Biochemist: The target is a bacterial TNase-like domain-containing protein.

Target sequence: MFDTIRGSVSSVIDGDTFDMNISHVGNHNRYKYNSIERVRLADIDKPELNTISGQRSKLLLQLKLLSKEVRCLIQARDEYGRVVAKVHILN

Starting minibinder: QQQQEEDDEDEEEEQARRRNARNRLFKEEMERMMAELDAELASNSSAGAEAILARMKRLKRDYRAA

Co-folded model of the target and the binder:
Amino acid sequence: MFDTIRGSVSSVIDGDTFDMNISHVGNHNRYKYNSIERVRLADIDKPELNTISGQRSKLLLQLKLLSKEVRCLIQARDEYGRVVAKVHILN
Amino acid sequence: QQQQEEDDEDEEEEQARRRNARNRLFKEEMERMMAELDAELASNSSAGAEAILARMKRLKRDYRAA
Repeated sequence: MFDTIRGSVSSVIDGDTFDMNISHVGNHNRYKYNSIERVRLADIDKPELNTISGQRSKLLLQLKLLSKEVRCLIQARDEYGRVVAKVHILN
Repeated sequence: QQQQEEDDEDEEEEQARRRNARNRLFKEEMERMMAELDAELASNSSAGAEAILARMKRLKRDYRAA
């Protein structure tokens, strides 16, 4: 059973990474979460930000997440401390 | 007093309609430019793709400022 967190998107970093403000954590989560977490989309590898395709990917994610609340199913934390998750848009 | 409350509610509704319309227009224009960008990338037109990205970034800046 994966941990769950829910919150609002505060900024988009690149095509597969964003920051969120945590408003709710699951009842039986195995890990603790800060008030702000950096989330990396699981099983997705987007082009580097310094390429045209990478800039496109960032803009697309910004449009998808604009004014949205999300729920994340946490797979792991990576070596940079990011939350690796599958993300569901709630509104 | 009753008329003032109705006037305040009408103003709030109008502000919400304007905000929603502005958000829709922004998203629609960004999506159109995304399709243009995809076409330029498919044709290997770096200069065309960079020009469209610049237009999209300007639109995003203006949307944030307004």

Structural biologist: All the structures and binding changes we discuss are computed predictions, not measurements.

Biochemist: The first design puts leucine in place of both Phe26 and Lys27, glutamate in place of Asp38 and histidine in place of Tyr63. Does it retain, exceed or fall short of the starting binding?

Structural biologist: It is predicted to fall short, so the start remains our working design. Originally, Phe26 and Lys27 rest against the target's Leu66, Tyr63 grazes it, and Asp38 forms a salt bridge with the target's Arg56. The variant has no reliable placement, and I can't single out one edit.

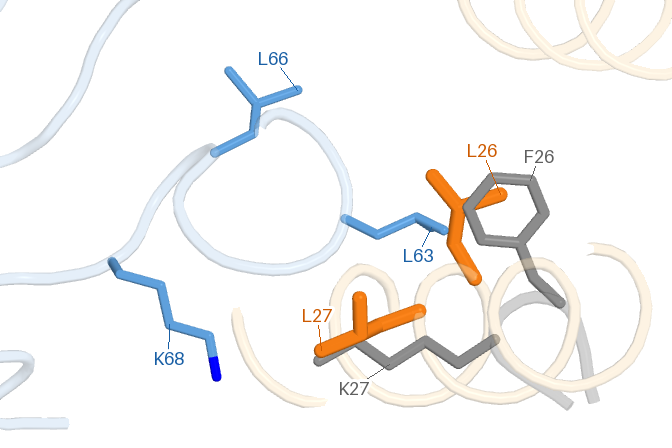
Leucine in place of Phe26 and Lys27, with old side chains gray, new ones orange, and target Leu63, Leu66 and Lys68 blue. These views use one predicted model apiece and draw its polar contacts as dashes; some don't hold up in repeat predictions, and the text doesn't count them.

Biochemist: Does valine in place of Asn23 make a better binder?

Structural biologist: Yes, a far better one by prediction, and it becomes the working design. Asn23 has no consistent contact, while valine just brushes the target's Leu66 and Ser67. A nonpolar side chain may suit the edge of that leucine, but so light a touch hardly explains the size of the gain.

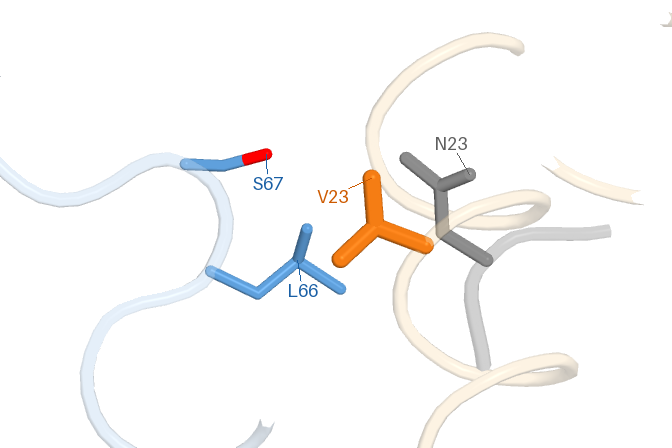
Valine in place of Asn23, beside target Leu66 and Ser67.

Biochemist: Is binding stronger with leucine in place of Met30, alanine in place of Leu37, tyrosine in place of Asp38 and phenylalanine in place of Lys57?

Structural biologist: No, it is modelled as much weaker, with no dependable binding arrangement. In the working design, Met30 meets the target's Leu63, Leu37 and Asp38 hold its Arg56, and Lys57 hydrogen-bonds to its Gln55. Removing both packing and charge around the arginine could be costly, though the edits aren't separated.

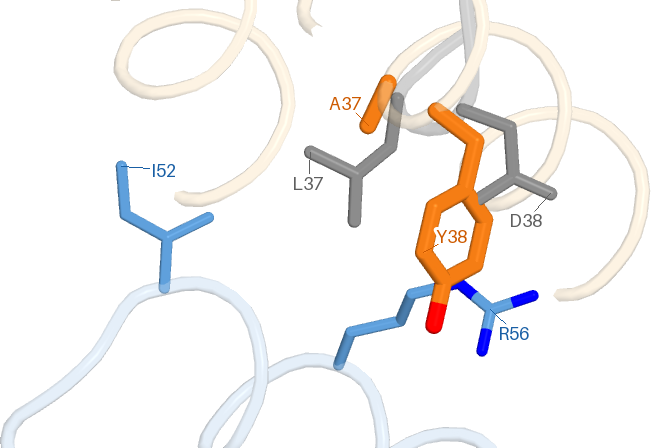
Tyrosine in place of Asp38 and alanine in place of Leu37, overlaid on the earlier pose near target Ile52 and Arg56.

Biochemist: Choose a label for glutamate in place of Met34 with lysine in place of Tyr63: beneficial, detrimental or neutral.

Structural biologist: Severely detrimental, the prediction says. Met34 lies across the target's Arg56, Leu59 and Leu60, and Tyr63 skims its Leu66. The new contacts are uncertain, but both edits bring charges to a leucine-rich surface, where shedding their water would probably be expensive.

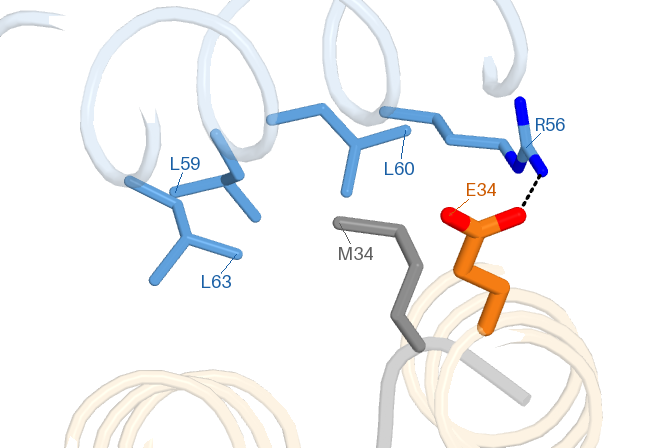
Glutamate in place of Met34, with target Arg56, Leu59, Leu60 and Leu63.

Biochemist: Is leucine in place of Lys27, alone, expected to enhance or reduce affinity?

Structural biologist: It is expected to reduce it greatly. Lys27 lies against the target's Leu66, close to the like charge of its Lys68. Leucine removes that repulsion but gives up the Leu66 contact and only grazes the target's Leu63, which the binder's Phe26 now also reaches. Lost packing may outweigh the relief in this setting.

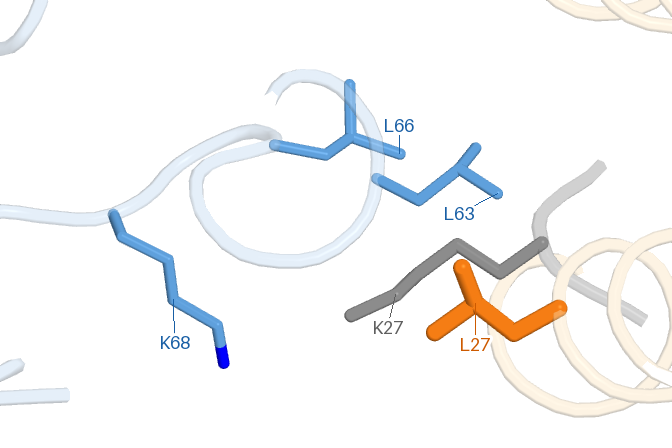
Leucine in place of Lys27, with target Leu63, Leu66 and Lys68.

Biochemist: Take leucine in place of Lys27 together with isoleucine in place of Glu50 and leucine in place of Lys60. Does that match, exceed or fall short of the working design?

Structural biologist: It exceeds it in predicted binding, and all three edits carry forward. Ile50 keeps the contact with the target's Ile52, now pairing two nonpolar side chains. Leu60 stays against the target's Gln62 without lysine's hydrogen bond. Leu27 and Phe26 behave as in the previous design, and Met34 leaves the target's Leu59. Since Leu27 alone hurts, one or both of its companions apparently compensate.

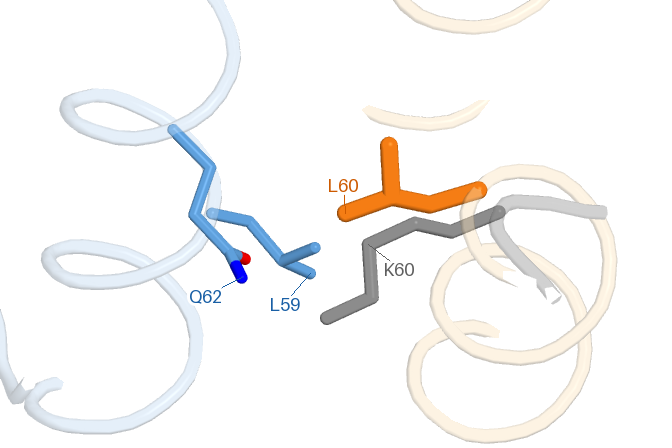
Leucine in place of Lys60, with target Leu59 and Gln62.

Biochemist: Is the binder better with histidine in place of Phe26, alanine in place of Asp38 and tyrosine in place of Leu41?

Structural biologist: No, it is predicted to be far poorer and can't be placed with confidence. Beforehand, Phe26 covers the target's Leu63 and Leu66, Asp38 pairs with its Arg56, and Leu41 meets its Ile52. A more polar ring, a missing charge and added bulk could each contribute.

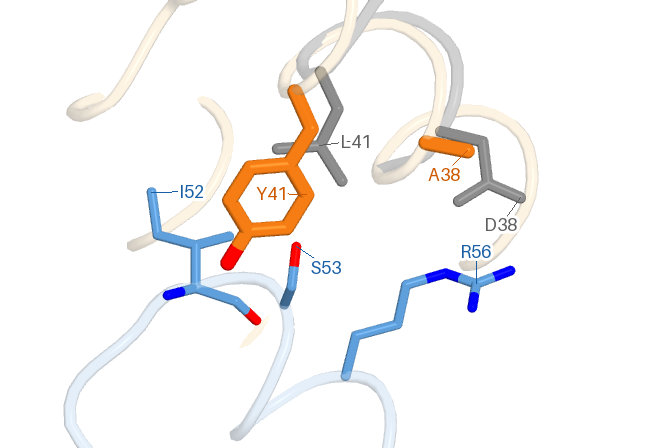
Tyrosine in place of Leu41 and alanine in place of Asp38, overlaid on the earlier pose near target Ile52, Ser53 and Arg56.

Biochemist: Does aspartate in place of Ser45 give a stronger binder?

Structural biologist: No, computed binding is about equivalent, so serine stays. This position lies in the loop between the binder's two helices, and neither side chain makes lasting contact with the target.

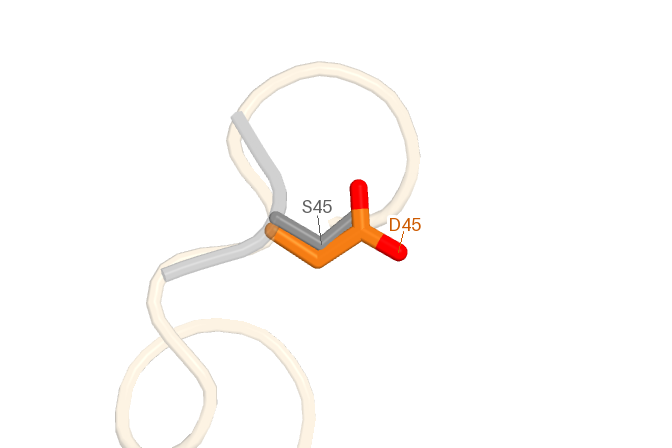
Aspartate in place of Ser45, with no target residue near enough to draw.

Biochemist: How would you label glutamate in place of Asp38, tryptophan in place of both Leu53 and Met56, and arginine in place of Lys57?

Structural biologist: Strongly detrimental in the prediction. Leu53 fits against the target's Ile52 and Gln55, and Met56 against its Leu59, so two tryptophans may crowd the interface. The other edits keep their charges but reshape the partners of the target's Arg56 and Gln55. No trustworthy complex emerges to check either idea.

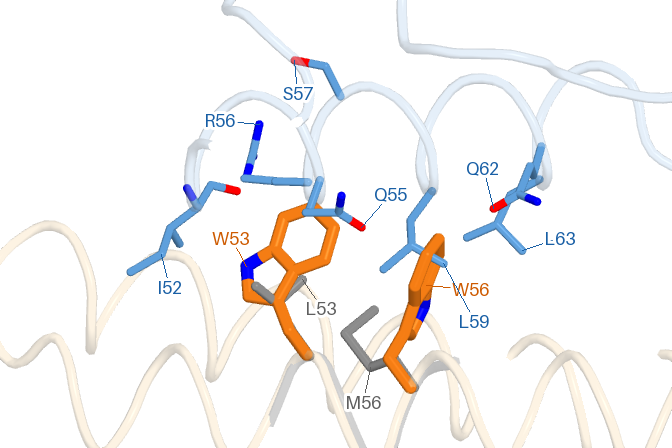
Tryptophan in place of Leu53 and Met56, overlaid on the earlier pose near target Ile52, Gln55, Arg56 and Leu59.

Biochemist: Should tryptophan in place of Asp38 with leucine in place of Lys57 raise or lower affinity?

Structural biologist: It is expected to lower it sharply, leaving the binding geometry unresolved. These side chains cannot reproduce the salt bridge to the target's Arg56 or the hydrogen bond to its Gln55. That suggests at least one of these polar links matters.

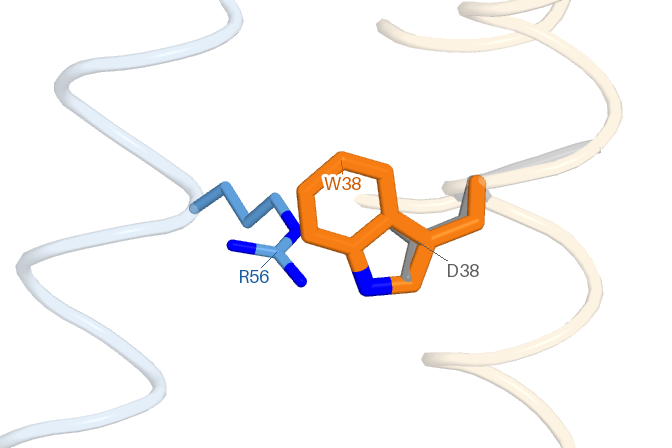
Tryptophan in place of Asp38, overlaid on the earlier pose near target Arg56.

Biochemist: Consider isoleucine in place of Leu37, glutamate in place of Asp38, tyrosine in place of Leu53 and threonine in place of Arg64. How does that compare with the working design?

Structural biologist: Its predicted binding falls far short, with no clear docking position. Leu37 and Asp38 normally engage the target's Arg56, Leu53 meets its Ile52 and Gln55, and Arg64 brushes its Gln62. Altered branching, reach or bulk may spoil the fit, but I can't say which.

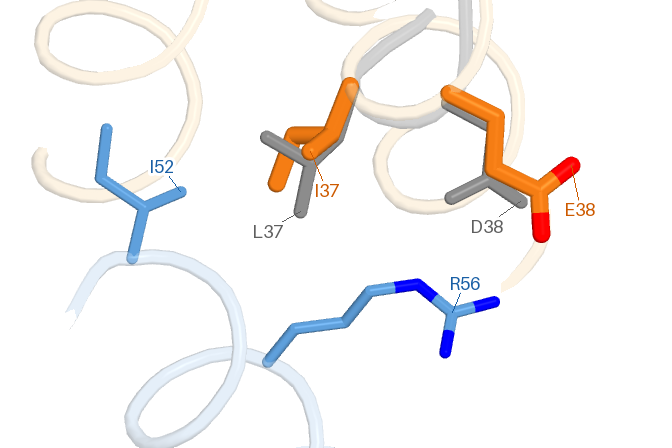
Glutamate in place of Asp38 and isoleucine in place of Leu37, overlaid on the earlier pose near target Ile52 and Arg56.

Biochemist: Is the version with methionine in place of Leu53 a better binder?

Structural biologist: No, it is modelled as poorer. Methionine keeps leucine's contacts with the target's Ile52 and Gln55 and even adds its Leu59, so the contacts don't explain the loss. Perhaps the more flexible chain costs more to hold still.

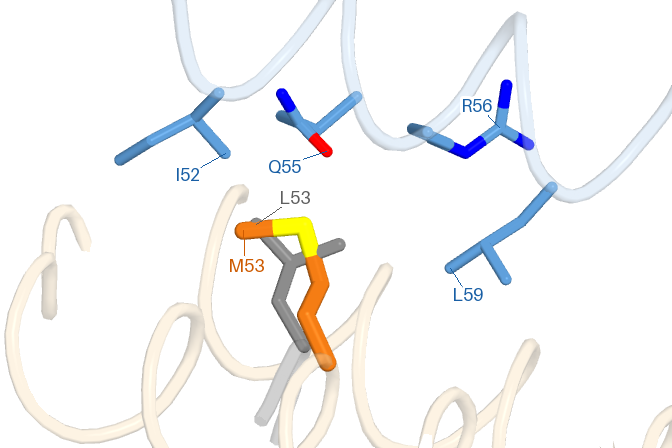
Methionine in place of Leu53, with target Ile52, Gln55, Arg56 and Leu59.

Biochemist: Is binding stronger with isoleucine in place of Leu41 and aspartate in place of Ser46?

Structural biologist: Yes, it is predicted to be stronger, and both edits join the working design. Ile41 still meets the target's Ile52, and Asp46 settles against that residue where serine hardly reaches it. Aspartate may also stabilize the start of the binder's second helix, though the credit belongs to the pair.

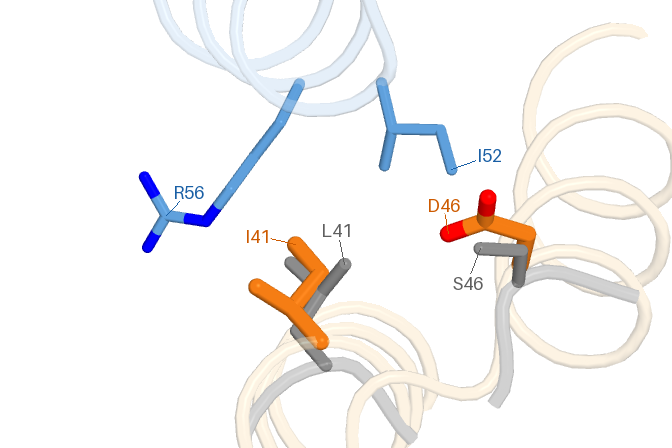
Isoleucine in place of Leu41 and aspartate in place of Ser46, with target Ile52 and Arg56.

Biochemist: Beneficial, detrimental or neutral: lysine in place of Leu37, proline in place of Asp38 and leucine in place of Asp46?

Structural biologist: Highly detrimental, as computed, with no convincing fit. Lysine puts a positive charge where Leu37 leans on the target's Arg56, while proline removes the salt bridge and may distort the first helix. Any effect of changing Asp46, beside the target's Ile52, can't be separated from these.

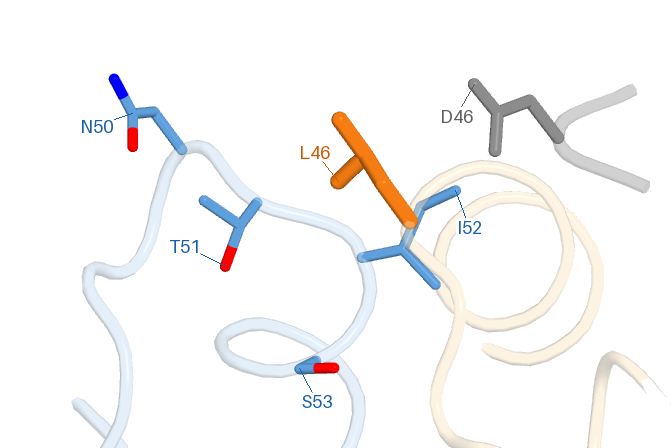
Leucine in place of Asp46, overlaid on the earlier pose near target Asn50, Thr51, Ile52 and Ser53.

Biochemist: Would you expect leucine in place of Met30 with valine in place of Leu53 to enhance or reduce affinity?

Structural biologist: The expectation is a large reduction. Met30 reaches the target's Leu63, and Leu53 its Ile52 and Gln55. Both replacements are nonpolar but shorter and might leave gaps, although their contacts can't be reliably assigned.

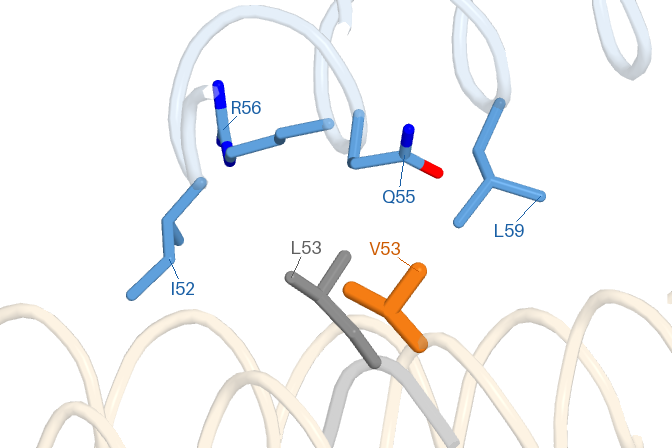
Valine in place of Leu53, with target Ile52, Gln55, Arg56 and Leu59.

Biochemist: Take glutamate in place of Asp38, leucine in place of Ile50, alanine in place of Leu53 and arginine in place of Lys57. Does binding hold, rise or fall?

Structural biologist: Predicted binding falls a long way, and the binder's position becomes uncertain. Ile50 and Leu53 both lie against the target's Ile52, and alanine offers much less surface there. The partners of the target's Arg56 and Gln55 change too, so the cause stays open.

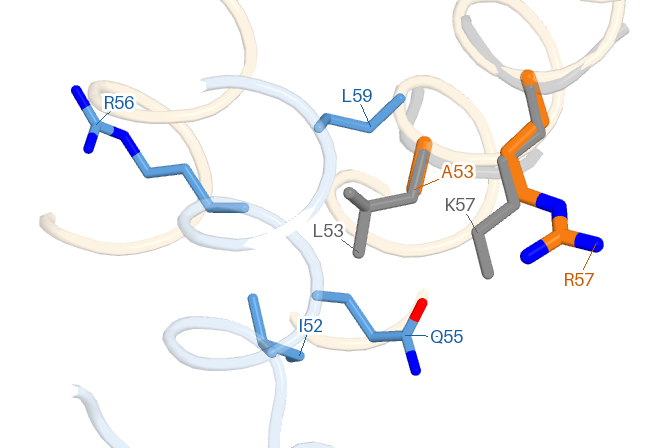
Alanine in place of Leu53 and arginine in place of Lys57, overlaid on the earlier pose near target Ile52, Gln55, Arg56 and Leu59.

Biochemist: Is it a better binder with leucine in place of Ile50, glycine in place of Met56, glutamine in place of Lys57 and phenylalanine in place of Tyr63?

Structural biologist: Yes, it is predicted to be better, and all four edits are kept. Leu50 and Phe63 preserve contacts with the target's Ile52 and Leu66, respectively. Gln57 hydrogen-bonds to the target's Gln62 instead of its Gln55. Gly56 gives up most of methionine's contact with the target's Leu59, but the binder's Met34 now covers target Leu59 and Leu63, leaving Arg56. The binder's Leu60 gains target Leu66, while Phe26 loses target Leu63. The interface seems to repack, and no single edit can claim the gain.

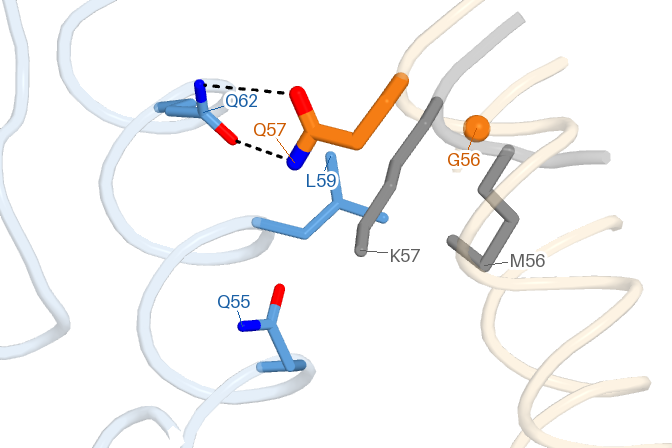
Glutamine in place of Lys57 and glycine in place of Met56, with target Gln55, Leu59 and Gln62.

Biochemist: Does aspartate in place of both Gln2 and Ser45 strengthen binding?

Structural biologist: No, it is modelled as roughly equivalent, so neither edit is kept. Neither position steadily touches the target, before or after. The binder's Leu53 picks up the target's Arg56 without evident benefit.

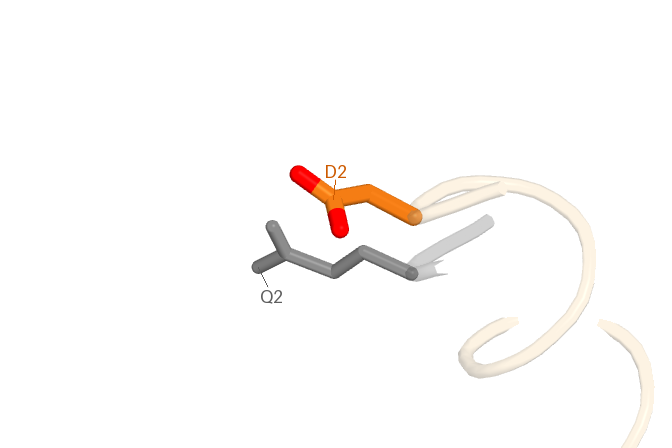
Aspartate in place of Gln2, with the old binder overlaid on the new pose and no target residue near enough to draw.

Biochemist: Which label fits serine in place of Phe26?

Structural biologist: Detrimental, by a wide predicted margin. Phe26 rests on the target's Leu66, whereas serine makes no stable contact. The binder's Leu27 also loses target Leu63, although Met34 and Ile41 gain target Arg56. As a lone edit, this suggests the large nonpolar ring helps anchor that end of the interface.

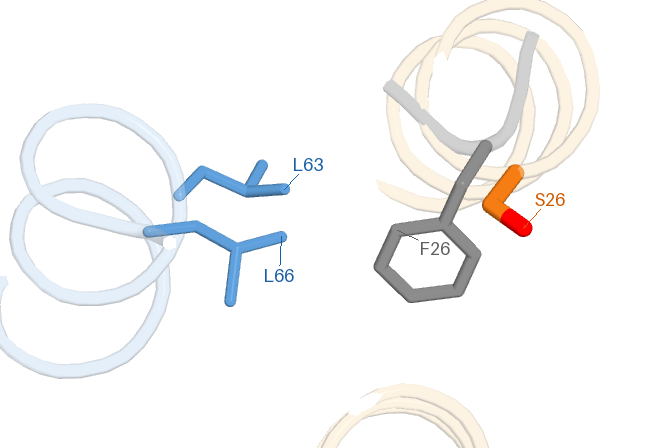
Serine in place of Phe26, with target Leu63 and Leu66.

Biochemist: Which design is best overall?

Structural biologist: The working design carrying Val23, Leu27, Ile41, Asp46, Leu50, Gly56, Gln57, Leu60 and Phe63. It is predicted to bind far better than the start, with a confidently modelled interface.

Final sequence: QQQQEEDDEDEEEEQARRRNARVRLFLEEMERMMAELDAEIASNSDAGALAILARGQRLLRDFRAA

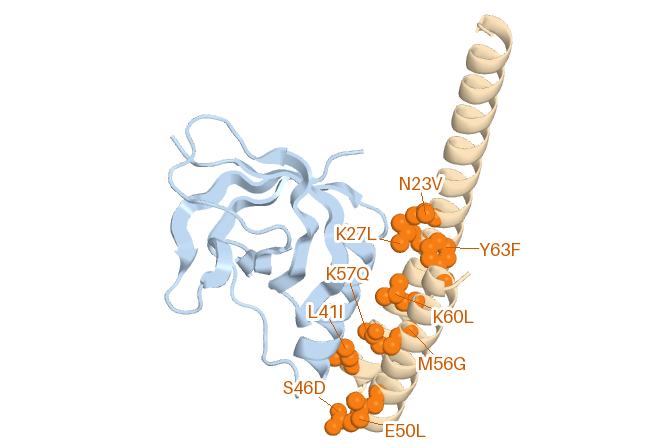
The final complex, with the target pale blue, the binder pale orange and side chains that differ from the start as orange spheres.

Biochemist: What does this target want from a binder?

Structural biologist: The predictions favor a mostly nonpolar face built from two helices. The binder's Phe26, Leu60 and Phe63, joined by Arg64, cover the target's Leu66. Leu27, Met30 and Met34 cover the target's Leu63, with Met34 also spanning its Leu59 and Leu60. The binder's Ile41, Asp46, Ala49, Leu50 and Leu53 surround the target's Ile52. For the polar partners, Asp38 offers a negative charge to the target's Arg56, with Leu37 alongside, and Gln57 offers a hydrogen bond to its Gln62.

Single edits give the clearest support to valine at binder position 23, phenylalanine at 26 and leucine at 53. Every design that replaces Asp38 fares worse, even with glutamate, though always alongside other edits. The predictions argue against a small polar residue at 26 and, less directly, against charges at 34 or 37, proline within the first helix, and either enlarging or shrinking Leu53.